A glycine, the one residue with no side chain, sits between a glutamate and a tryptophan in the site we are studying. The target is a resolvase/invertase-type recombinase catalytic domain-containing protein from Pseudomonas, and the binder is an antibody Fv with a heavy and a light chain. All structures and binding effects here are model predictions, so experiments might show something different.

Target sequence: MATYAYSLIGKNPDNNYCQVCDIGKPDQAFVEKGSYGSVPVLKRPKFLEALKVLRKGDTFTISSLSVLSIDPEPRPGEMLATLRTLQATGAYVVFVQEGWALSSSLGKQFLLTLRALAQLENTVRRIRL

Starting binder: VH: QVQLQESGPGLVKPSETLSLTCTVSGFDLDDGLWHWVRQAPGKGLEWLGVIYANGNTRYNTPFTSRLTISVDTSKNQFSLKLSSVTAADTAVYYCARYFFGVLPHWGQGTLVTVSS VL: EIVLTQSPDFQSVTPKEKVTITCRASQSVSSYLHWYQQKPDQSPKLLIKHASESASGIPSRFSGSGSGTDFTLTINSLEAEDAATYYCQQSYSSPLTFGQGTKLEIK

Predicted complex (target, then binder):
């Protein structure tokens, strides 16, 4: 079983992101340039490289949920899609700064909350369009 | 209700291995990151390391050669082994739960004395 | 490694007075700075999380402020039960580190 890490580095240090939460000695670290913080996570080159190597039973450590957000505004639907893609790998996904795994009861509750927010986001967008 | 409780021998001879277990109740190990912190008599707090429920670990740099943290998810426990101990390793050892950047839950602590 | 330096190391304080304890980080920790109280022979107790957010059940006389490198714990109207050692802790990067502690005694 392999251990991988994902982080977003080089982003402005005053933006309150934890850039490195050292989580052991990963077999490979996937480090995204901070400029990709405005790019959807599922389009980020290093994140896509990580998805290609992740297998069921691997560990995927992410420094914080904040590196999966998209500047300048969070997009619940896109984060939900990212987290469901990670679930589909079967890897053990951990958010180090937050201190819980995606498969935990807290992770399941977070996914339910994201689903509700994504539904609201879609409703508001339809009304305004 | 969350409880963490340290257990293990309070006296260890120099050069031997210090071994402690933390029993967790009220949370599954997946619902946190699990830390060991120690405090030498009259001194401050020193972080030793962290373990995840799947067994992955991170150790503070001075301890990387001597420290082993492990989990037993079937018993909802995590453990510490510190090899080649000296008098400098005499301390109160705490287990703690990490959650959202903080350590909101601590065990009562157990004094381990390293003496001949 | 991020070093946290507290000031003062020790303070003797009259009840009902305001107490201020500072913590300076060797580099920015954003808002990932937390405060603990430890009474003799007890485990540390979380007081303030994320620089300024009170933990559950903490009296309102405790407050925190700051961001980046400079942080303050304030005790408004000190009570006798507040005699303890106070620690700051950062969770911005591994290893987690603590300040050296500030001991408060009551005059």
């Amino acid at each position: 079983m392999a251990t991988y890490a994902y982080s977003l580095i080089g982003k402005n240090p005053d933006n309150n992101y934890c850039q490195v939460c050292d989580i052991g000695k990963p077999d490979q670290a996937f480090v995204e340039k901070g400029s990709y913080g405005s790019v959807p996570v599922l389009k980020r080159p290093k994140f896509l490289e990580a998805l290609k190597v992740l297998r069921k039973g691997d560990t995927f450590t992410i420094s914080s949920l904040s590196v999966l957000s998209i500047d300048p505004e969070p997009r619940p639907g896109e984060m939900l899609a990212t987290l469901r893609t990670l679930q589909a790998t079967g890897a053990y996904v951990v958010f180090v700064q937050e201190g819980w795994a995606l498969s935990s009861s807290l992770g399941k509750q977070f996914l339910l909350t994201l689903r509700a927010l994504a539904q609201l986001e879609n409703t508001v967008r339809r009304i305004r369009l | 209700q969350v409880q963490l409780q340290e257990s293990g021998p309070g006296l260890v001879k120099p050069s031997e291995t210090l071994s402690l277990t933390c029993t967790v109740s009220g949370f599954d190990l997946d619902d946190g990151l699990w830390h060991w912190v120690r405090q030498a008599p009259g001194k401050g707090l020193e972080w030793l390391g962290v373990i995840y429920a799947n067994g992955n670990t991170r150790y503070n740099t001075p301890f990387t050669s001597r420290l082993t943290i492990s989990v037993d998810t079937s018993k909802n426990q995590f453990s510490l082994k510190l090899s080649s101990v000296t008098a400098a390793d005499t301390a109160v050892y705490y287990c703690a739960r990490y959650f959202f950047g903080v350590l909101p839950h601590w065990g009562q602590g157990t004094l381990v004395t390293v003496s001949s | 490694e991020i070093v946290l330096t507290q000031s003062p190391d020790f303070q003797s304080v009259t009840p009902k007075e305001k107490v201020t304890i500072t913590c300076r980080a060797s580099q920015s920790v954003s808002s990932y700075l937390h405060w603990y109280q430890q009474k003799p022979d007890q485990s540390p107790k979380l007081l303030i999380k994320h620089a300024s957010e009170s933990a559950s059940g903490i009296p309102s006389r405790f407050s925190g402020s700051g961001s980046g490198t400079d942080f303050t714990l304030t005790i408004n109207s000190l009570e006798a039960e507040d005699a303890a050692t106070y620690y700051c802790q950062q969770s911005y990067s591994s290893p987690l580190t603590f300040g050296q502690g500030t001991k408060l005694e009551i005059k």

Numbering runs sequentially along each chain, without an antibody numbering scheme. Our glycine is target Gly99, and at the start heavy Leu33 and Tyr98 lie against it. The heavy chain's binding loops, CDR-H1, CDR-H2 and CDR-H3, make most of the contacts, while the light chain reaches target Tyr17 and Gln97. Each variant is built on, and compared with, the best design so far, called the current lead.

For heavy Asn54Glu, the predicted outcome is a loss of affinity. In CDR-H2, the asparagine hydrogen-bonds to target Thr59 and rests against target Tyr92. The variant has no reliable pose, so we can only infer that glutamate, being longer, charged and unable to donate a side-chain hydrogen bond, fits this spot poorly. Asn54 stays.

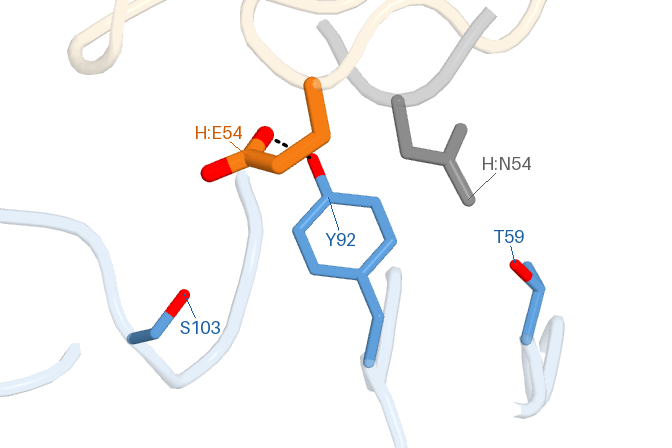
Heavy Asn54Glu, with the old side chain in gray, the new one in orange, and target Thr59, Tyr92 and Ser103 in blue. These views use one predicted model apiece and draw its polar contacts as dashes; the text goes by what most predictions agree on, which may be fewer bonds.

Carrying heavy Asp31Tyr, the binder is predicted to hold the target far more weakly than the current lead does. This CDR-H1 aspartate hydrogen-bonds to both the side chain and the backbone of target Ser105. The tyrosine cannot be placed with confidence, but a bulky ring is unlikely to reproduce the bonding of a compact carboxylate. We keep Asp31.

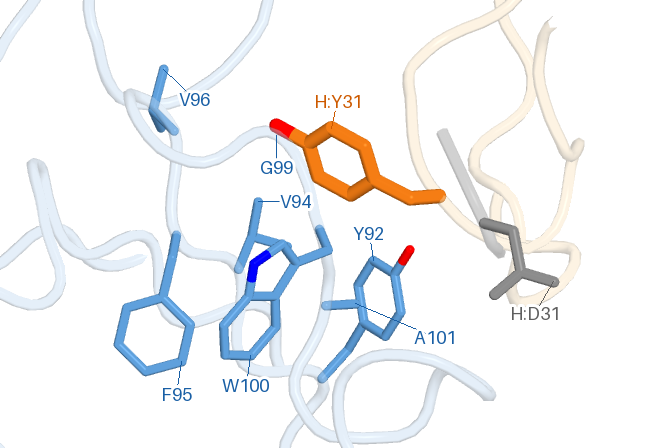
Heavy Asp31Tyr, shown with target Tyr92, Val94, Val96, Gly99, Trp100 and Ala101.

Think of heavy Phe100Pro as a large downgrade to predicted binding. The phenylalanine, in CDR-H3, lies against target Glu98 and Trp100, and its backbone hydrogen-bonds to that of Glu98. Proline removes the aromatic ring, lacks a backbone NH and restricts the loop's shape. Any of these could matter, and no dependable structure separates them. The mutation is dropped.

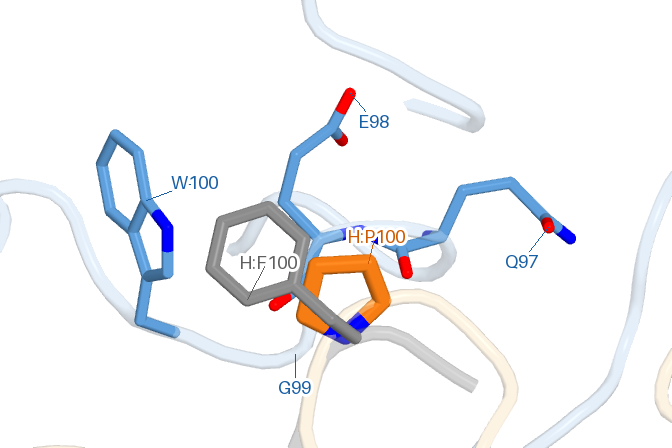
Heavy Phe100Pro beside target Gln97, Glu98, Gly99 and Trp100.

With heavy Leu33Gln, the prediction is a large loss of affinity. The CDR-H1 leucine covers target Val96 and Gly99, neither of which has a polar side chain. The new contacts are uncertain, but burying an amide here probably costs it its water without supplying replacement partners. Leu33 is retained.

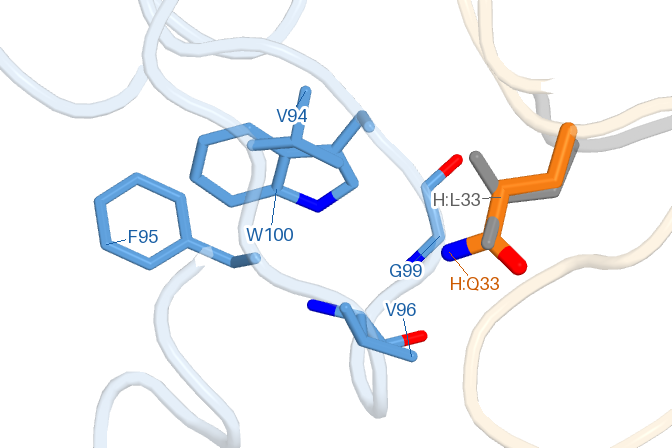
Heavy Leu33Gln, laid onto the earlier design's pose, with target Val94, Phe95, Val96, Gly99 and Trp100.

Carrying heavy Tyr98Leu, the binder forms a weaker modelled interaction than the current lead. This CDR-H3 tyrosine lies over target Gln97 and Gly99 and hydrogen-bonds to the Gln97 backbone. No trustworthy pose emerges for leucine. A plausible reading is that a short, branched side chain cannot cover the surface as a flat ring does. The lead is unchanged.

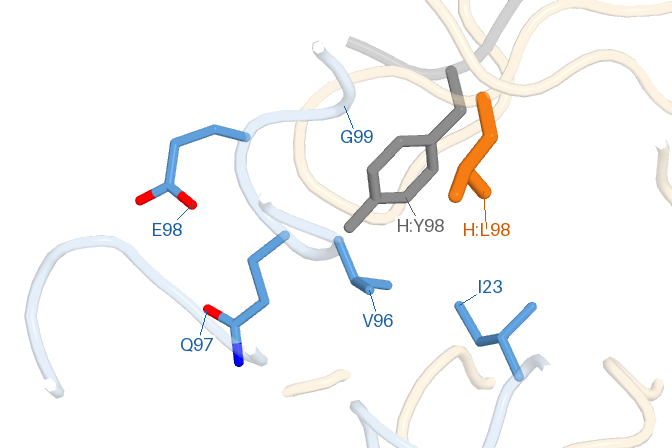
Heavy Tyr98Leu with target Ile23, Val96, Gln97, Glu98 and Gly99.

Heavy Gly32Ala amounts to a downgrade in predicted binding. The CDR-H1 glycine only grazes target Gly99, and the alanine's placement is unresolved, so contacts alone do not explain the loss. Perhaps the methyl group crowds a close backbone approach, or the loop needs glycine's conformational freedom. Gly32 stays.

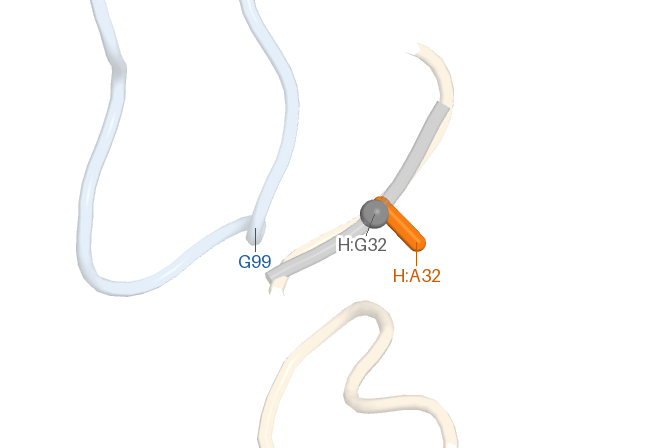
Heavy Gly32Ala next to target Gly99.

For heavy Ala53Trp, the computed outcome is a large loss of affinity. The alanine, in CDR-H2, makes only glancing contact with target Tyr92. Light contact need not mean spare room: although the variant's geometry is uncertain, the large indole probably does not fit here. The starting design remains the lead.

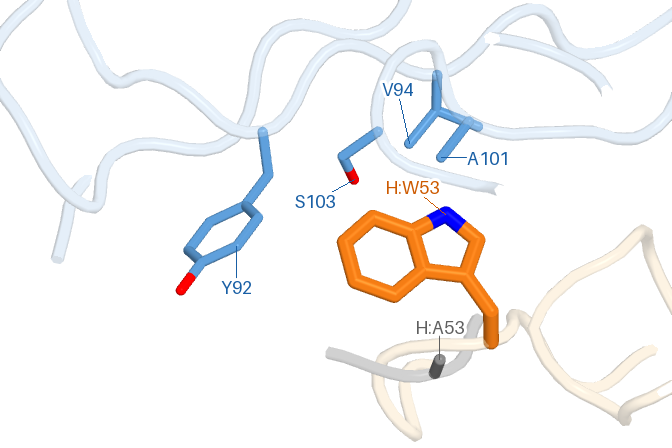
Heavy Ala53Trp with target Tyr92, Val94, Ala101 and Ser103.

Carrying heavy Gly101Asn, the binder is predicted to engage the target more strongly than the current lead. This CDR-H3 position keeps its backbone hydrogen bond to target Gln97 and now also sets a side chain against that residue. Elsewhere, hydrogen bonds appear between heavy Asp31 and target Ser104, between the backbones of heavy Gly32 and target Gly99, and between light Tyr32 and target Gln97. Heavy Asp31 gives up its bond to the target Ser105 backbone, and light Tyr92 loses contact with target Tyr17. The gain may reflect both the added packing and a small resettling of the interface. This variant becomes the lead.

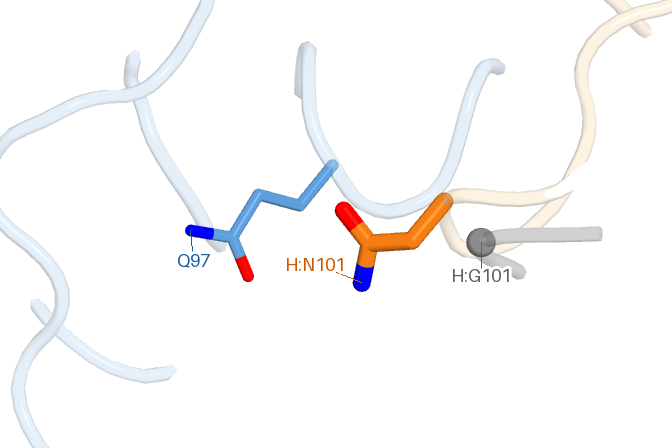
Heavy Gly101Asn beside target Gln97.

Think of heavy Tyr98Leu, now made alongside Asn101, as a large downgrade to expected binding. In this lead the tyrosine still covers target Gln97 and Gly99 but shows no hydrogen bond. Leucine again yields no reliable structure. A loss in both backgrounds suggests that ring packing matters more than that bond. We keep Tyr98.

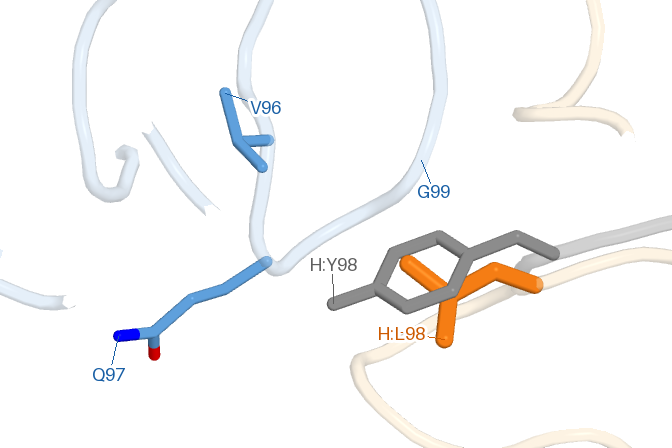
Heavy Tyr98Leu with target Val96, Gln97 and Gly99.

For heavy Ala53Gly, the predicted outcome is a gain of affinity. Where alanine merely brushes target Tyr92, the glycine backbone hydrogen-bonds to it. Heavy Asp30 adds packing against that tyrosine and a hydrogen bond to target Ser103, and heavy Asp31 recovers its bond to the target Ser105 backbone. Taken with the tryptophan result, this suggests that less bulk lets the loops settle closer. Gly53 is carried forward with Asn101.

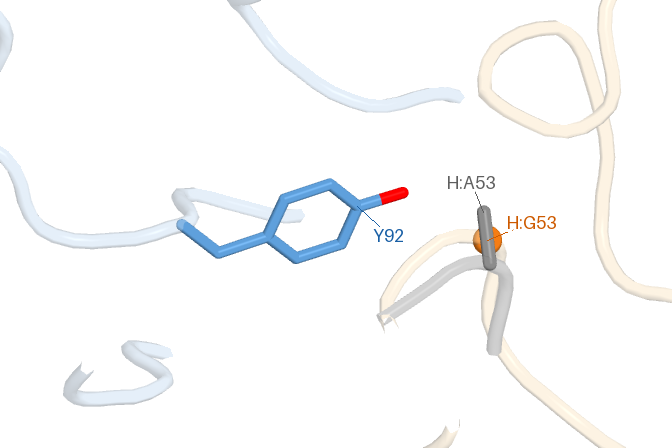
Heavy Ala53Gly next to target Tyr92.

Carrying heavy Tyr98Phe, the binder roughly matches the current lead in predicted affinity. The tyrosine here rests on target Gly99, while phenylalanine makes faint contact with target Val20, Val96, Gln97 and Gly99. Compare this with leucine: the hydroxyl appears dispensable, whereas the aromatic ring appears to matter. With no clear gain, Tyr98 stays.

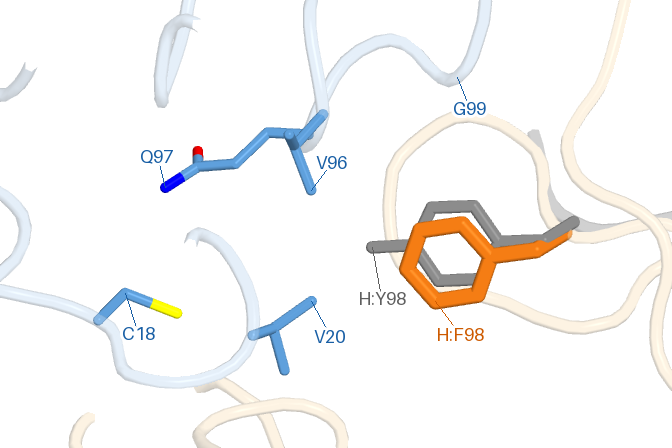
Heavy Tyr98Phe with target Cys18, Val20, Val96, Gln97 and Gly99.

Think of heavy Tyr52Leu + heavy Asn56Pro + light Ser93Tyr as a large upgrade to predicted binding. In CDR-H2, Tyr52 lies against target Thr59 and Thr61, whereas leucine meets target Ile23 and Val94, a natural aliphatic match. Heavy Pro56 keeps the packing against target Thr59 but gives up the asparagine's hydrogen bonds to target Thr3 and Thr59, perhaps stiffening the loop in return.

In CDR-L3, Ser93 only skims target Gln19 and Val20, while tyrosine settles against Gln19. Its neighbor, light Tyr92, gains a hydrogen bond to the backbone of target Pro13. Because the mutations arrive together, this comparison cannot credit any one of them. All three pass into the new lead.

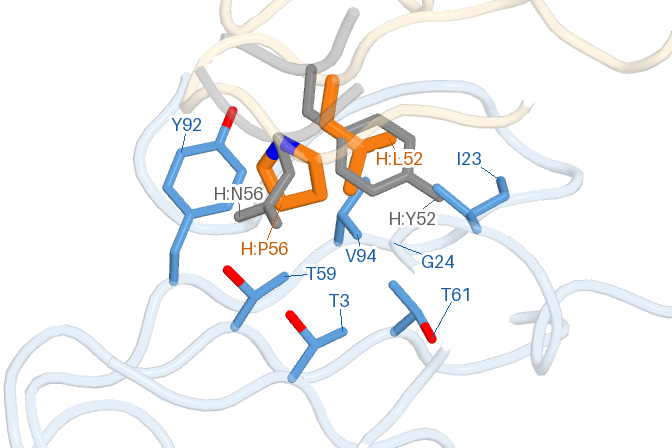
Heavy Tyr52Leu + Asn56Pro with target Thr3, Ile23, Thr59, Thr61, Tyr92 and Val94.

With heavy Phe99Gly, the prediction is a loss of affinity. This CDR-H3 phenylalanine sits against the hydrophobic side chains of target Trp100 and Leu106. Glycine reaches neither and only grazes target Gln97, Glu98 and Gly99. Heavy Tyr98 also loses its packing against target Gly99, and light Tyr92 its bond to target Pro13. The ring probably both covers a nonpolar patch and steadies its surroundings, and it is retained.

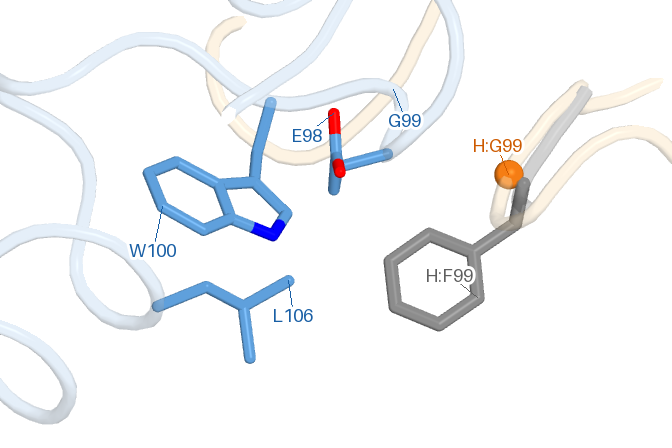
Heavy Phe99Gly with target Glu98, Gly99, Trp100 and Leu106.

Carrying heavy Asp30Gln, the binder forms a weaker computed interaction than the current lead. The CDR-H1 aspartate hydrogen-bonds to target Tyr92 and Ser103, pairs backbones with target Ala101, and nestles against target Tyr92, Ala101 and Ser104. Glutamine offers only a bond from its backbone to target Tyr92.

Nearby, heavy Asp31 trades its hydrogen bond to target Ser104 for packing and takes over the backbone pairing with Ala101. Heavy Arg58 gains a bond to the target Asp22 backbone, but heavy Gly32 loses its bond to target Gly99. These shifts apparently fail to replace the short carboxylate's network, so Asp30 stays.

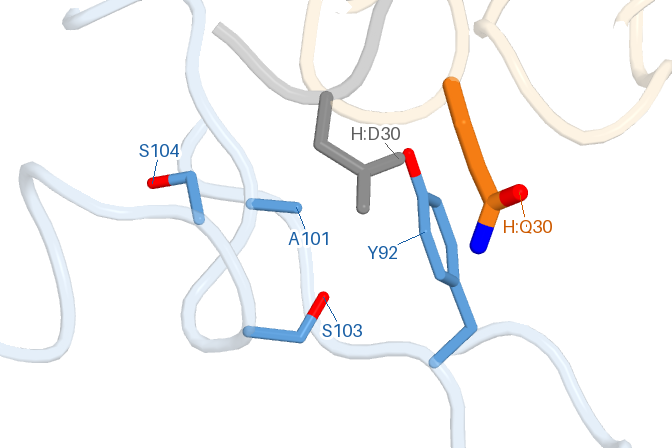
Heavy Asp30Gln with target Tyr92, Ala101, Ser103 and Ser104.

Light Tyr93Ser, a return to the starting residue, is about neutral for predicted binding. The packing against target Gln19 disappears, serine finds no steady partner, and light Tyr92 loses its bond to target Pro13. Those contacts therefore seem to add little, which points to heavy Tyr52Leu + Asn56Pro as the source of the earlier gain, without separating the two. The lead keeps Tyr93.

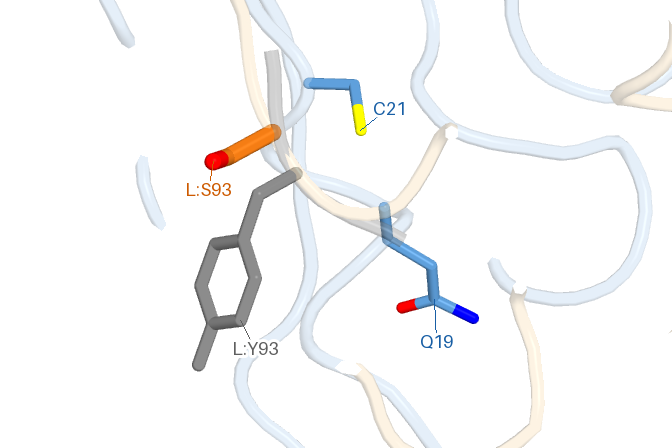
Light Tyr93Ser with target Gln19 and Cys21.

For light Ser94His, the predicted outcome is essentially no change in affinity. The CDR-L3 serine scarcely reaches target Gln19, whereas histidine leans on target Ile23. Meanwhile light Tyr92 loses its bond to the target Pro13 backbone. The changes may cancel, or each may be worth little. The mutation is not adopted.

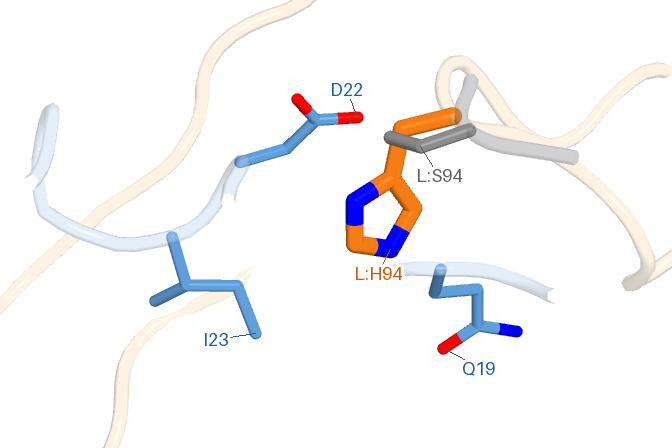
Light Ser94His with target Gln19, Asp22 and Ile23.

Carrying light Tyr32Leu, the binder is expected to hold the target about as well as the current lead. The CDR-L1 tyrosine rests against target Gln97, and leucine contacts target Asp14 instead. This position seems to tolerate exchanging one packing partner for another. The lead keeps Tyr32.

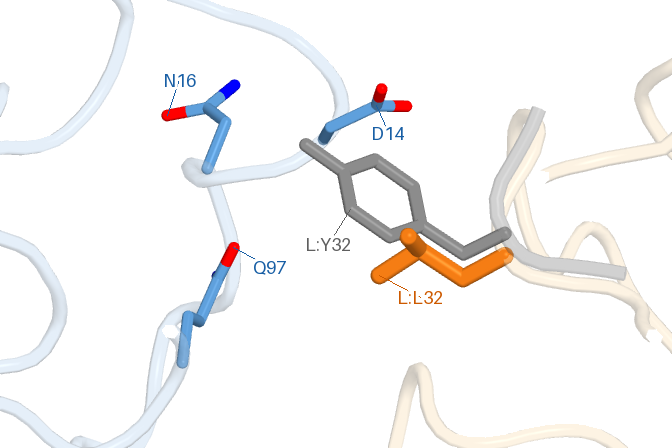
Light Tyr32Leu with target Asp14, Asn16 and Gln97.

The best design overall carries heavy Tyr52Leu + Ala53Gly + Asn56Pro + Gly101Asn together with light Ser93Tyr. Its predicted binding is far better than that of the start, and its interface is modelled with confidence.

Final binder: VH: QVQLQESGPGLVKPSETLSLTCTVSGFDLDDGLWHWVRQAPGKGLEWLGVILGNGPTRYNTPFTSRLTISVDTSKNQFSLKLSSVTAADTAVYYCARYFFNVLPHWGQGTLVTVSS VL: EIVLTQSPDFQSVTPKEKVTITCRASQSVSSYLHWYQQKPDQSPKLLIKHASESASGIPSRFSGSGSGTDFTLTINSLEAEDAATYYCQQSYYSPLTFGQGTKLEIK

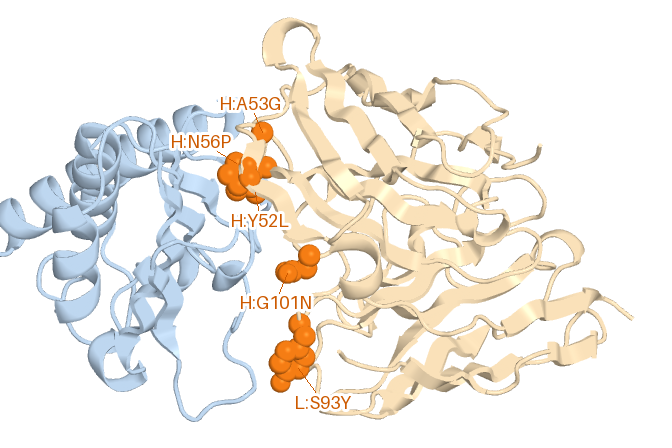
The whole final complex, with the target in pale blue, the binder in pale orange, and side chains that differ from the start as orange spheres.

What does this target want from a binder? The predictions favor an interface carried by the heavy chain along target Gln97 to Ala101, where heavy Asp30, Gly32, Phe100 and Asn101 make backbone-to-backbone hydrogen bonds. Around that stretch they favor nonpolar cover: leucine at heavy 33, tyrosine or phenylalanine at heavy 98, and phenylalanines at heavy 99 and 100. Asparagine at heavy 101 adds packing against target Gln97, and short acidic side chains at heavy 30 and 31 suit the hydroxyls of target Tyr92 and Ser103 to Ser105.

In CDR-H2, the predictions favor glycine at heavy 53, asparagine at heavy 54, and the combination of Leu52 and Pro56 against target Ile23, Val94 and Thr59. Heavy Arg58 forms a salt bridge with target Asp22, though no variant tests its worth. Light positions 32, 93 and 94 tolerate the alternatives tried. The changes to avoid, on these predictions, all lie in the heavy chain: added bulk at 32 or 53, longer replacements for the polar residues at 30, 31 and 54, a polar side chain at 33, loss of the ring at 98 or 99, and proline at 100.